Student: The target is a MIF4G domain-containing protein from Rhabditida: MSSISQYFDCRDRLRADHFRMWISFLSFVADLYANIGGGKDGELVNFVFQVFDYLLRAPILETLKIEELESLISALLSVGYDLERECPDQLALLKDLIRDAFIDVSEPWARKMILLLLELGASGWKLPAEANEYYFQQTTN
The starting binder is a nanobody, numbered sequentially along its chain: QVQLQESGGGLVQAGGSLRLSCAASGSISSRYYMTWYRQAPGKQREWVATMNSKGLTAYASSVEGRFTLSRDNAKNTVYLQMNSLKPEDTAVYYCNLKIGSVKYWGQGTQVTVSS

Modelled complex:
């Protein structure tokens, strides 16, 4: 996991200077958890939560890009059920973080997408058809 | 359909090296994950390493620094270079290709490391 840790340690530079690689990294962490679980001693679970914590707190929360929120939504669609089964206490903390971000974020488009993150937790980690259509209309245009 | 062919396994003394290959035939999208797993007799299958289509890699702590993923996109092949091999690396190594929600498995290649 040291290669993942190295990328995360450089997160500010990656996000600012190598944004396409940053987005690829977000997808990689979530997909790796989906394929192998939390890893030895829960190391990969910790990286998943660190990614959410970084993006959903000030100062990054106020500069979020659509692609970053798309990555978080895709991550929970992919791993939310497994997280709930394997790490219920940590997932509860994540849900609190998402709720706080919903309250705190300034941009209405970001608030709508963060609301979708909250709804995934309530809906068993599935997009309803209306939410999927709304999400794609905002993120693909 | 995608088919995977592993090769490069064998018998090697401790401290030696092997290079495993996982060649994919068929149409592969631009977004995929190639993963190596290994399974020793009587043990659960263990994750070894993963590479995504952008070249990002992650390794299990037990192999980090000794094993290296690389790829040849022209041949649709991912390689696992295994250096400084130890007897505990003895296992059947499987490659797995994930494209979207679909997973493809190879049949495995035996790696045996003698002391």
């Amino acid at each position: 996991m040291s290669s993942i840790s190295q990328y995360f340690d450089c997160r500010d530079r990656l996000r600012a200077d190598h944004f396409r690689m940053w987005i690829s990294f977000l997808s990689f962490v979530a997909d790796l958890y989906a394929n192998i679980g939390g890893g030895k001693d829960g190391e990969l679970v910790n990286f998943v939560f660190q990614v959410f914590d970084y993006l959903l707190r000030a100062p990054i929360l106020e500069t979020l890009k659509i692609e970053e929120l798309e990555s978080l939504i895709s991550a929970l669609l992919s791993v939310g059920y497994d997280l709930e089964r394997e790490c219920p206490d940590q997932l509860a903390l994540l849900k609190d973080l998402i709720r706080d971000a919903f309250i705190d974020v300034s941009e209405p488009w970001a608030r709508k997408m963060i609301l979708l993150l909250l709804e995934l937790g309530a809906s068993g980690w599935k997009l309803p058809a209306e939410a999927n259509e709304y999400y794609f209309q905002q993120t693909t245009n | 359909q995608v088919q995977l062919q592993e090769s490069g396994g064998g018998l090697v003394q401790a401290g030696g090296s092997l290079r495993l290959s996982c060649a994919a035939s068929g149409s592969i999208s631009s977004r995929y994950y190639m993963t190596w797993y290994r399974q020793a007799p009587g043990k659960q299958r263990e994750w070894v390493a993963t590479m995504n289509s952008k070249g990002l890699t992650a390794y299990a702590s037990s192999v980090e620094g000794r094993f290296t993923l690389s790829r040849d996109n022209a041949k649709n092949t991912v390689y696992l270079q295994m250096n400084s091999l130890k007897p505990e690396d003895t296992a059947v190594y499987y490659c797995n290709l994930k494209i979207g929600s679909v997973k493809y498995w190879g049949q495995g290649t035996q790696v045996t490391v003698s002391s």
Where do they meet?

Tutor: On a mostly helical patch. The target offers nonpolar side chains at Met1, Ile4, Met21, Phe25, Phe28, Leu32 and Ile36, alongside Ser2, Ser3, Tyr7, Ser24, Asp31 and Asn35. The structures and binding changes we discuss are all computed, not measured. Each design is compared with its parent, the best so far.

Student: The binder's Tyr33, in CDR1, rests against target Phe28 and hydrogen-bonds to Asp31. In the model, does Tyr33Arg tighten or loosen the complex?

Tutor: It loosens the modelled complex greatly, leaving no reliable pose. Arginine could pair with Asp31, but probably cannot replace an aromatic ring against Phe28.

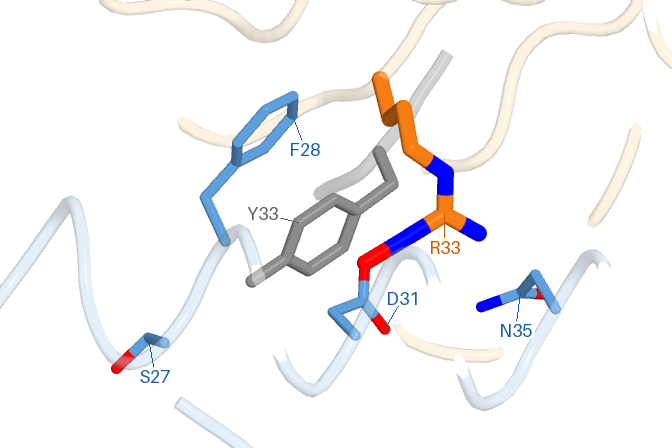
Tyr33Arg near target Phe28 and Asp31, with the old side chain gray, the new one orange and target residues blue. Dashes in these pictures mark polar contacts in a single prediction; the text counts only contacts that most of the models share.

Student: Binder Lys98, in CDR3, lies against target Asn35. Would Lys98Leu leave predicted binding unaffected?

Tutor: No, it drops sharply, and the binder's placement becomes uncertain. A branched hydrocarbon may be a poor neighbour for polar Asn35 and nearby Asp31.

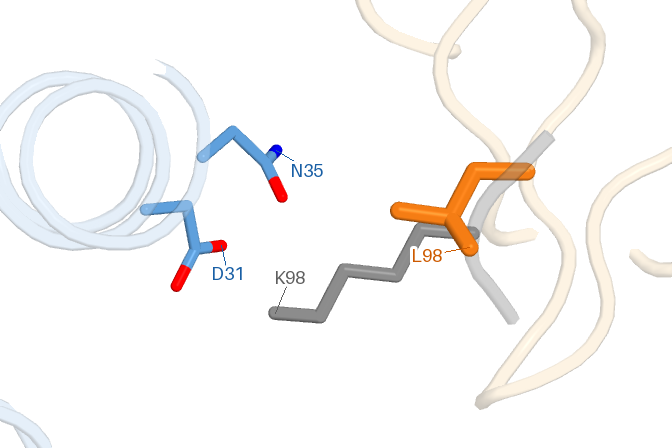
Lys98Leu beside target Asp31 and Asn35.

Student: In CDR2, Thr50 touches target Leu32. Does Thr50Trp make the binder bind better?

Tutor: No, it is predicted to bind far worse, with no dependable pose. The surface is nonpolar, but tryptophan is likely too big for the space threonine fills.

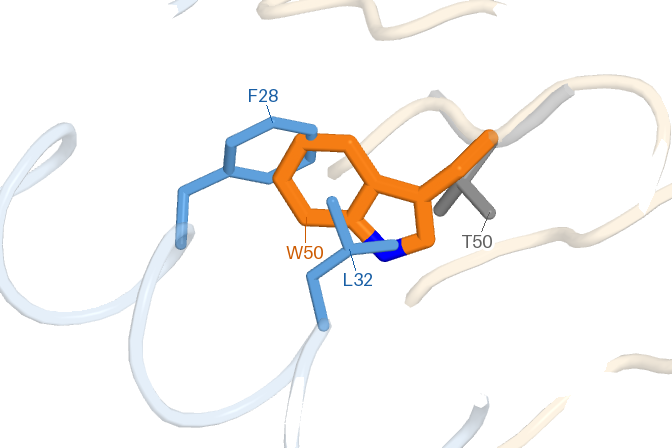
Thr50Trp, overlaid on the parent's pose, near target Phe28 and Leu32.

Student: Ala58, also in CDR2, nestles against target Ile4 and Phe28. What is your verdict on Ala58Ser?

Tutor: Strongly unfavourable; predicted binding falls and no convincing arrangement emerges. Serine adds only a hydroxyl, but burying one among nonpolar groups without a hydrogen-bond partner would be costly.

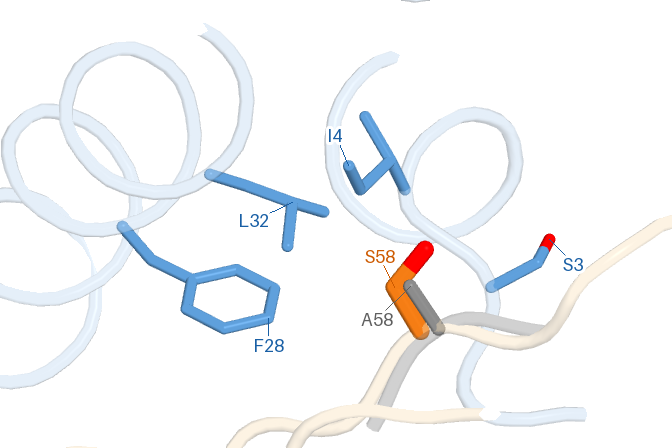
Ala58Ser near target Ile4, Phe28 and Leu32.

Student: Take Tyr33Lys with Lys103Asn. The tyrosine contacts target Phe28 and Asp31, while Lys103 in CDR3 just grazes Asn35. Does the pair weaken or strengthen binding?

Tutor: It greatly weakens predicted binding, and the pose is unresolved. Losing the ring is a plausible cause, given the arginine result, but this design cannot separate the two substitutions.

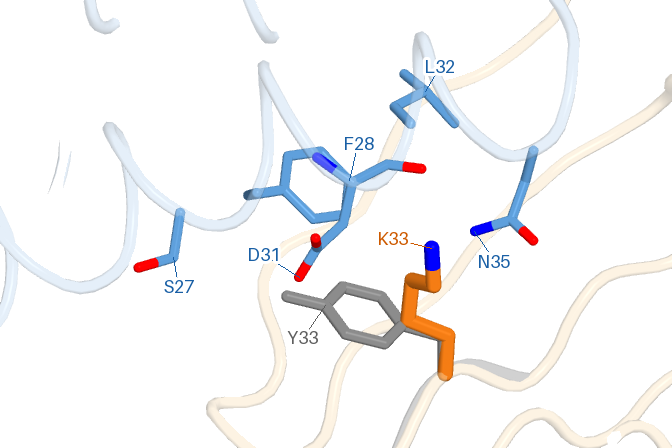
Tyr33Lys, overlaid on the parent's pose, near target Phe28 and Asp31.

Student: Does Ala58Leu, replacing the methyl against target Ile4 and Phe28, tighten or loosen the modelled complex?

Tutor: It loosens it severely, with no trustworthy placement. Leucine keeps the position nonpolar, so size is the likely problem: it may hold the binder's backbone away from the target.

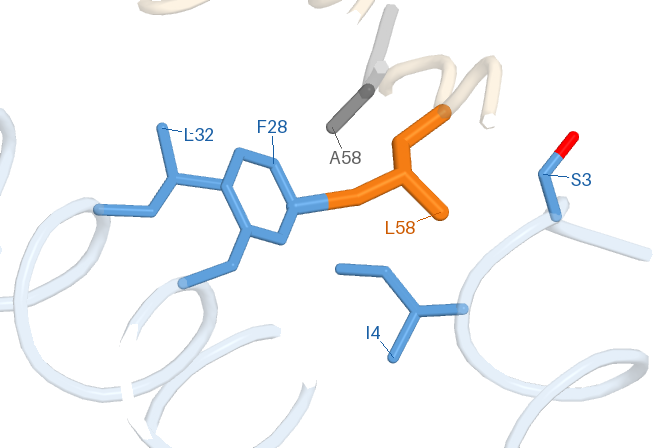
Ala58Leu among target Ser3, Ile4, Phe28 and Leu32.

Student: Would Lys98Tyr, at the contact with target Asn35, leave binding as it is?

Tutor: No, predicted binding drops, though less drastically than with leucine, and the pose is again doubtful. Both replacements remove a positive charge and a flexible chain, either of which may matter near Asp31 and Asn35.

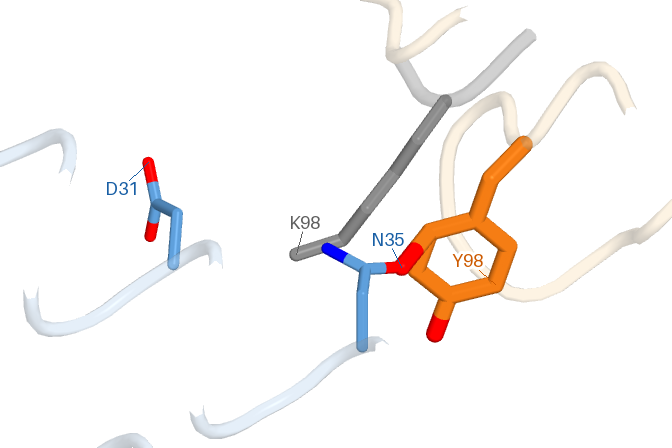
Lys98Tyr next to target Asp31 and Asn35.

Student: Lys103 only brushes target Asn35. Does Lys103Asp improve binding?

Tutor: Yes, predicted binding goes up, and this design becomes the parent. Asp103 has no lasting contact with the target, but binder Tyr37 gains a hydrogen bond to Asn35. The effect may be indirect, perhaps through a shift in CDR3 or the change in charge.

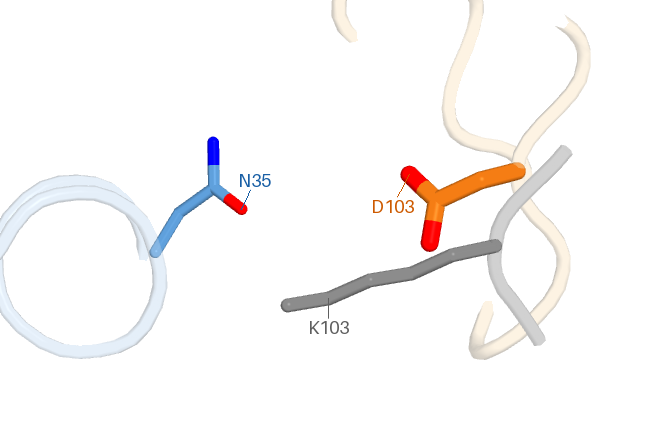
Lys103Asp with target Asn35.

Student: Asn52 in CDR2 hydrogen-bonds to target Ser24 and leans on Phe28. How do you rate Asn52Leu?

Tutor: Very unfavourable in the prediction, with no settled pose. Leucine is similar in size and could suit Phe28, but it cannot bond to Ser24. That suggests the amide matters, for this contact or for the loop's shape.

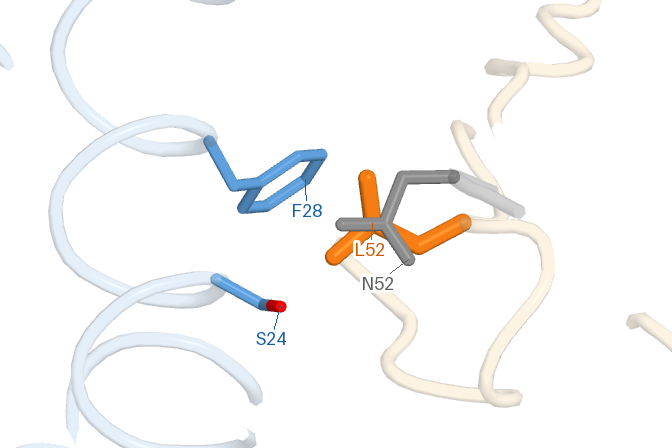
Asn52Leu beside target Ser24 and Phe28.

Student: Does Ala58Met, at the spot touching target Ile4 and Phe28, weaken or strengthen binding?

Tutor: It weakens computed binding drastically, and the model cannot place the binder reliably. Even a flexible chain apparently finds no room. With serine and leucine, this points to a site needing something both tiny and nonpolar.

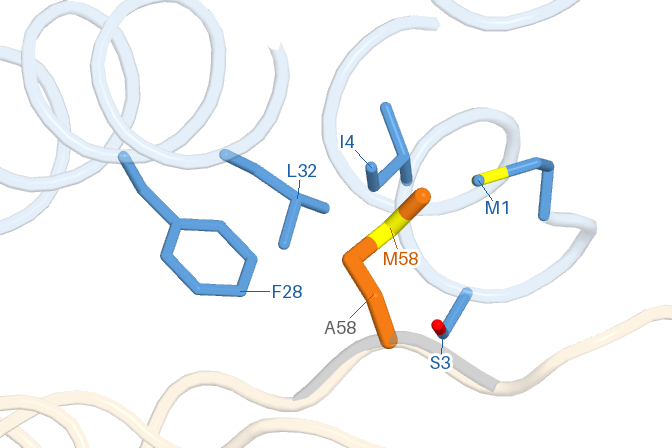
Ala58Met, overlaid on the parent's pose, near target Ile4, Phe28 and Leu32.

Student: Binder Thr35, in CDR1, makes no consistent contact with the target. Does Thr35Asn tighten or loosen the complex?

Tutor: It loosens the modelled complex considerably. The new asparagine hydrogen-bonds to the target's Asn35, and binder Arg31 gains a salt bridge to Asp31. However, three binder contacts vanish: the bonds from Tyr37 to Asn35 and from Asn52 to Ser24, and Trp47's packing against Leu32. The binder seems to shift, trading its fit for new polar contacts.

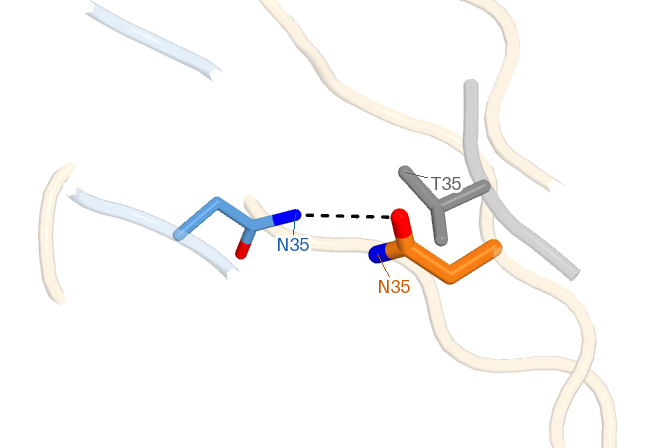
The binder's Thr35Asn with the target's Asn35.

Student: Would Tyr33Asp, replacing the ring that meets target Phe28 and Asp31, leave binding unaffected?

Tutor: No, predicted binding falls steeply, and no credible pose remains. Aspartate gives up the aromatic surface and would probably repel Asp31 as well.

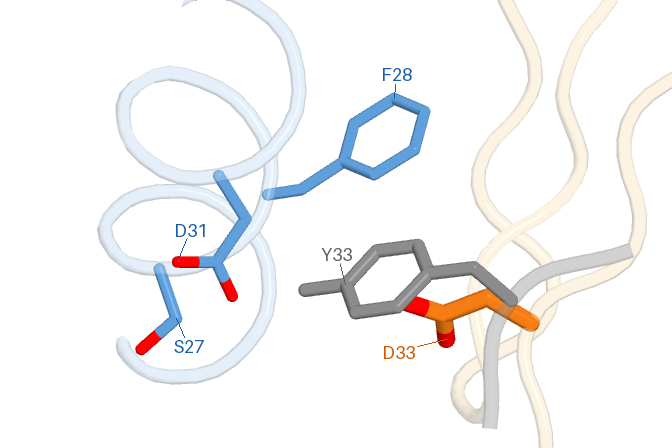
Tyr33Asp, overlaid on the parent's pose, near target Ser27, Phe28 and Asp31.

Student: Leu56 in CDR2 sits among target Tyr7, Met21, Ser24, Phe25 and Phe28. Does Leu56Met give better binding?

Tutor: No, predicted binding stays about the same, so the parent is kept. Methionine reaches the same residues, although binder Tyr37 loses its bond to Asn35 and Lys54 no longer touches Ser24. This pocket appears to accept either medium-sized nonpolar chain.

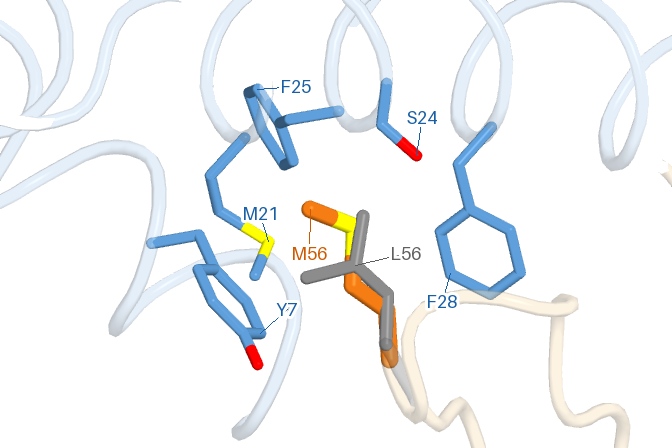
Leu56Met among target Tyr7, Met21, Ser24, Phe25 and Phe28.

Student: What about Tyr33Lys alone, again removing the tyrosine from target Phe28 and Asp31?

Tutor: Strongly unfavourable; predicted binding goes down and the pose is uncertain. So this substitution is damaging without Lys103Asn. Charged residues of either sign fare badly here, which supports a role for the tyrosine's ring and hydroxyl.

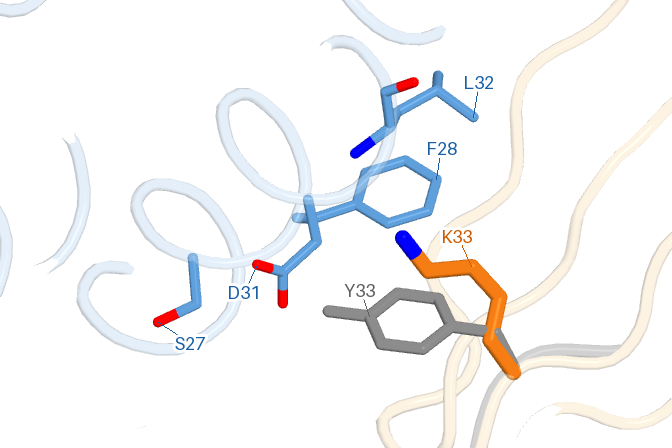
Tyr33Lys, overlaid on the parent's pose, near target Phe28, Asp31 and Leu32.

Student: Consider Lys54Ala with Tyr59Trp, both in CDR2. In the parent, Lys54 touches target Met21 and Ser24, and Tyr59 makes a backbone-to-backbone hydrogen bond with Met1. Does the pair weaken or strengthen binding?

Tutor: It strengthens predicted binding, and both substitutions pass into the new parent. Ala54 keeps only the Met21 contact. Trp59 retains the backbone bond and now packs against Ser3. Elsewhere, binder Lys98 settles against Asn35, while Tyr37's bond to it disappears, so that bond seems dispensable. The larger ring may help, as may removing a positive charge near target Arg20, but neither substitution can be credited alone.

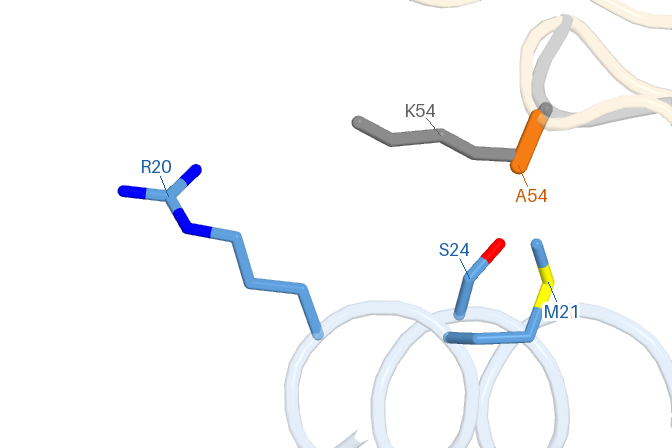
Lys54Ala near target Arg20, Met21 and Ser24.

Student: Now Tyr33Trp with Leu56Ala. Tyr33 meets target Phe28 and Asp31, and Leu56 fills the pocket lined by Tyr7, Met21, Ser24, Phe25 and Phe28. Is the modelled complex tighter or looser?

Tutor: Much looser, with no well-defined pose. Tryptophan is bulkier and lacks tyrosine's hydroxyl, while alanine would leave the pocket largely empty. Either or both could be responsible.

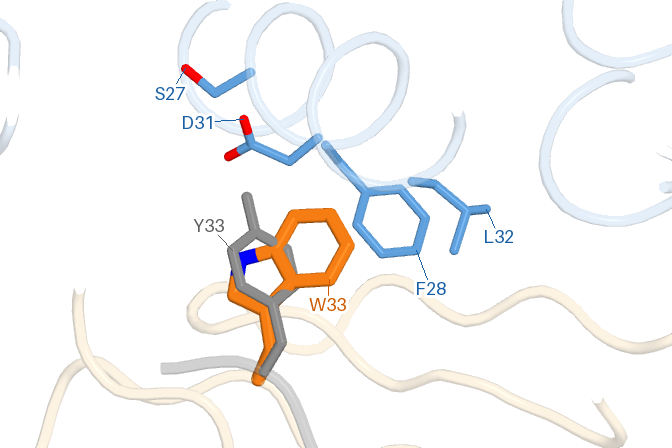
Tyr33Trp, overlaid on the parent's pose, near target Phe28 and Asp31.

Student: The parent's Ala54 touches just target Met21. Would Ala54Asp leave binding unaffected?

Tutor: No, predicted binding rises, and the substitution is kept. Asp54 still touches Met21, restores contact with Ser24 and hydrogen-bonds to it. That bond probably helps, and a negative charge may suit nearby Arg20, although no salt bridge is seen.

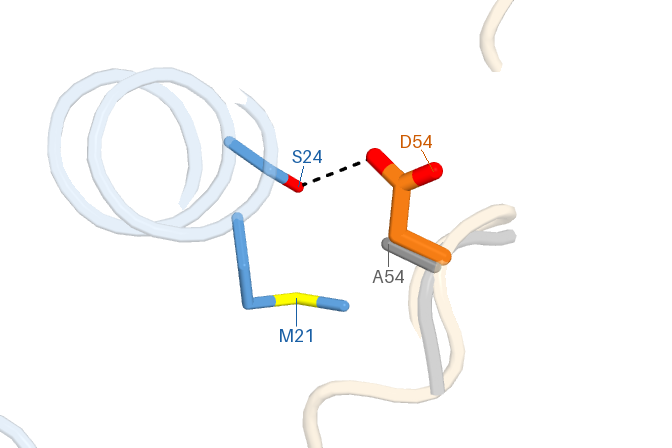
Ala54Asp beside target Met21 and Ser24.

Student: Which design is best overall?

Tutor: That one, which carries Lys54Asp, Tyr59Trp and Lys103Asp relative to the start. It is predicted to bind far better than the starting design, with a confidently modelled interface. Its sequence is: QVQLQESGGGLVQAGGSLRLSCAASGSISSRYYMTWYRQAPGKQREWVATMNSDGLTAWASSVEGRFTLSRDNAKNTVYLQMNSLKPEDTAVYYCNLKIGSVDYWGQGTQVTVSS

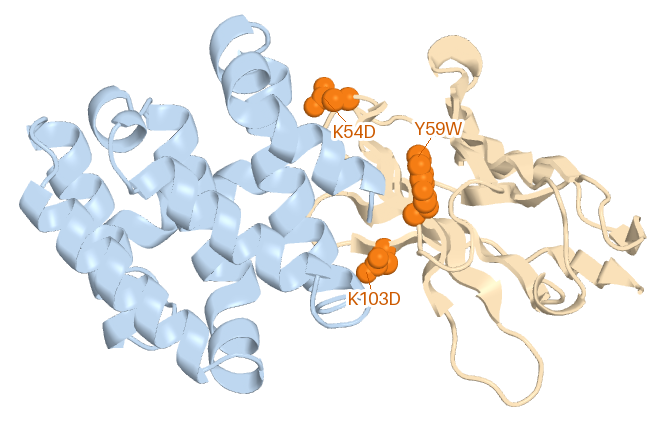
The final complex, with the target pale blue, the binder pale orange and side chains that differ from the start as orange spheres.

Student: So what does this target want from a binder?

Tutor: The predictions favor a close fit around target Phe28. On the binder, that means tyrosine at 33, also bonding to Asp31; asparagine at 52, bonding to Ser24; leucine or methionine filling the pocket at 56; alanine at 58; and a compact residue like threonine at 50. Trp47 covers target Met1, Leu32 and Ile36, while Thr57's backbone and Glu64 bond near the start of the target chain, though none of these three is varied here.

The predicted gains come around that core: aspartate at 54 bonding to Ser24, aspartate at 103 without direct contact, and possibly tryptophan at 59 against Ser3. The predictions also favor keeping Lys98 beside target Asn35. Avoid charge at 33, bulk at 50 or 58, a hydroxyl at 58, and leucine in place of Asn52. Be wary, too, of new polar contacts that displace existing ones, as with asparagine at binder position 35.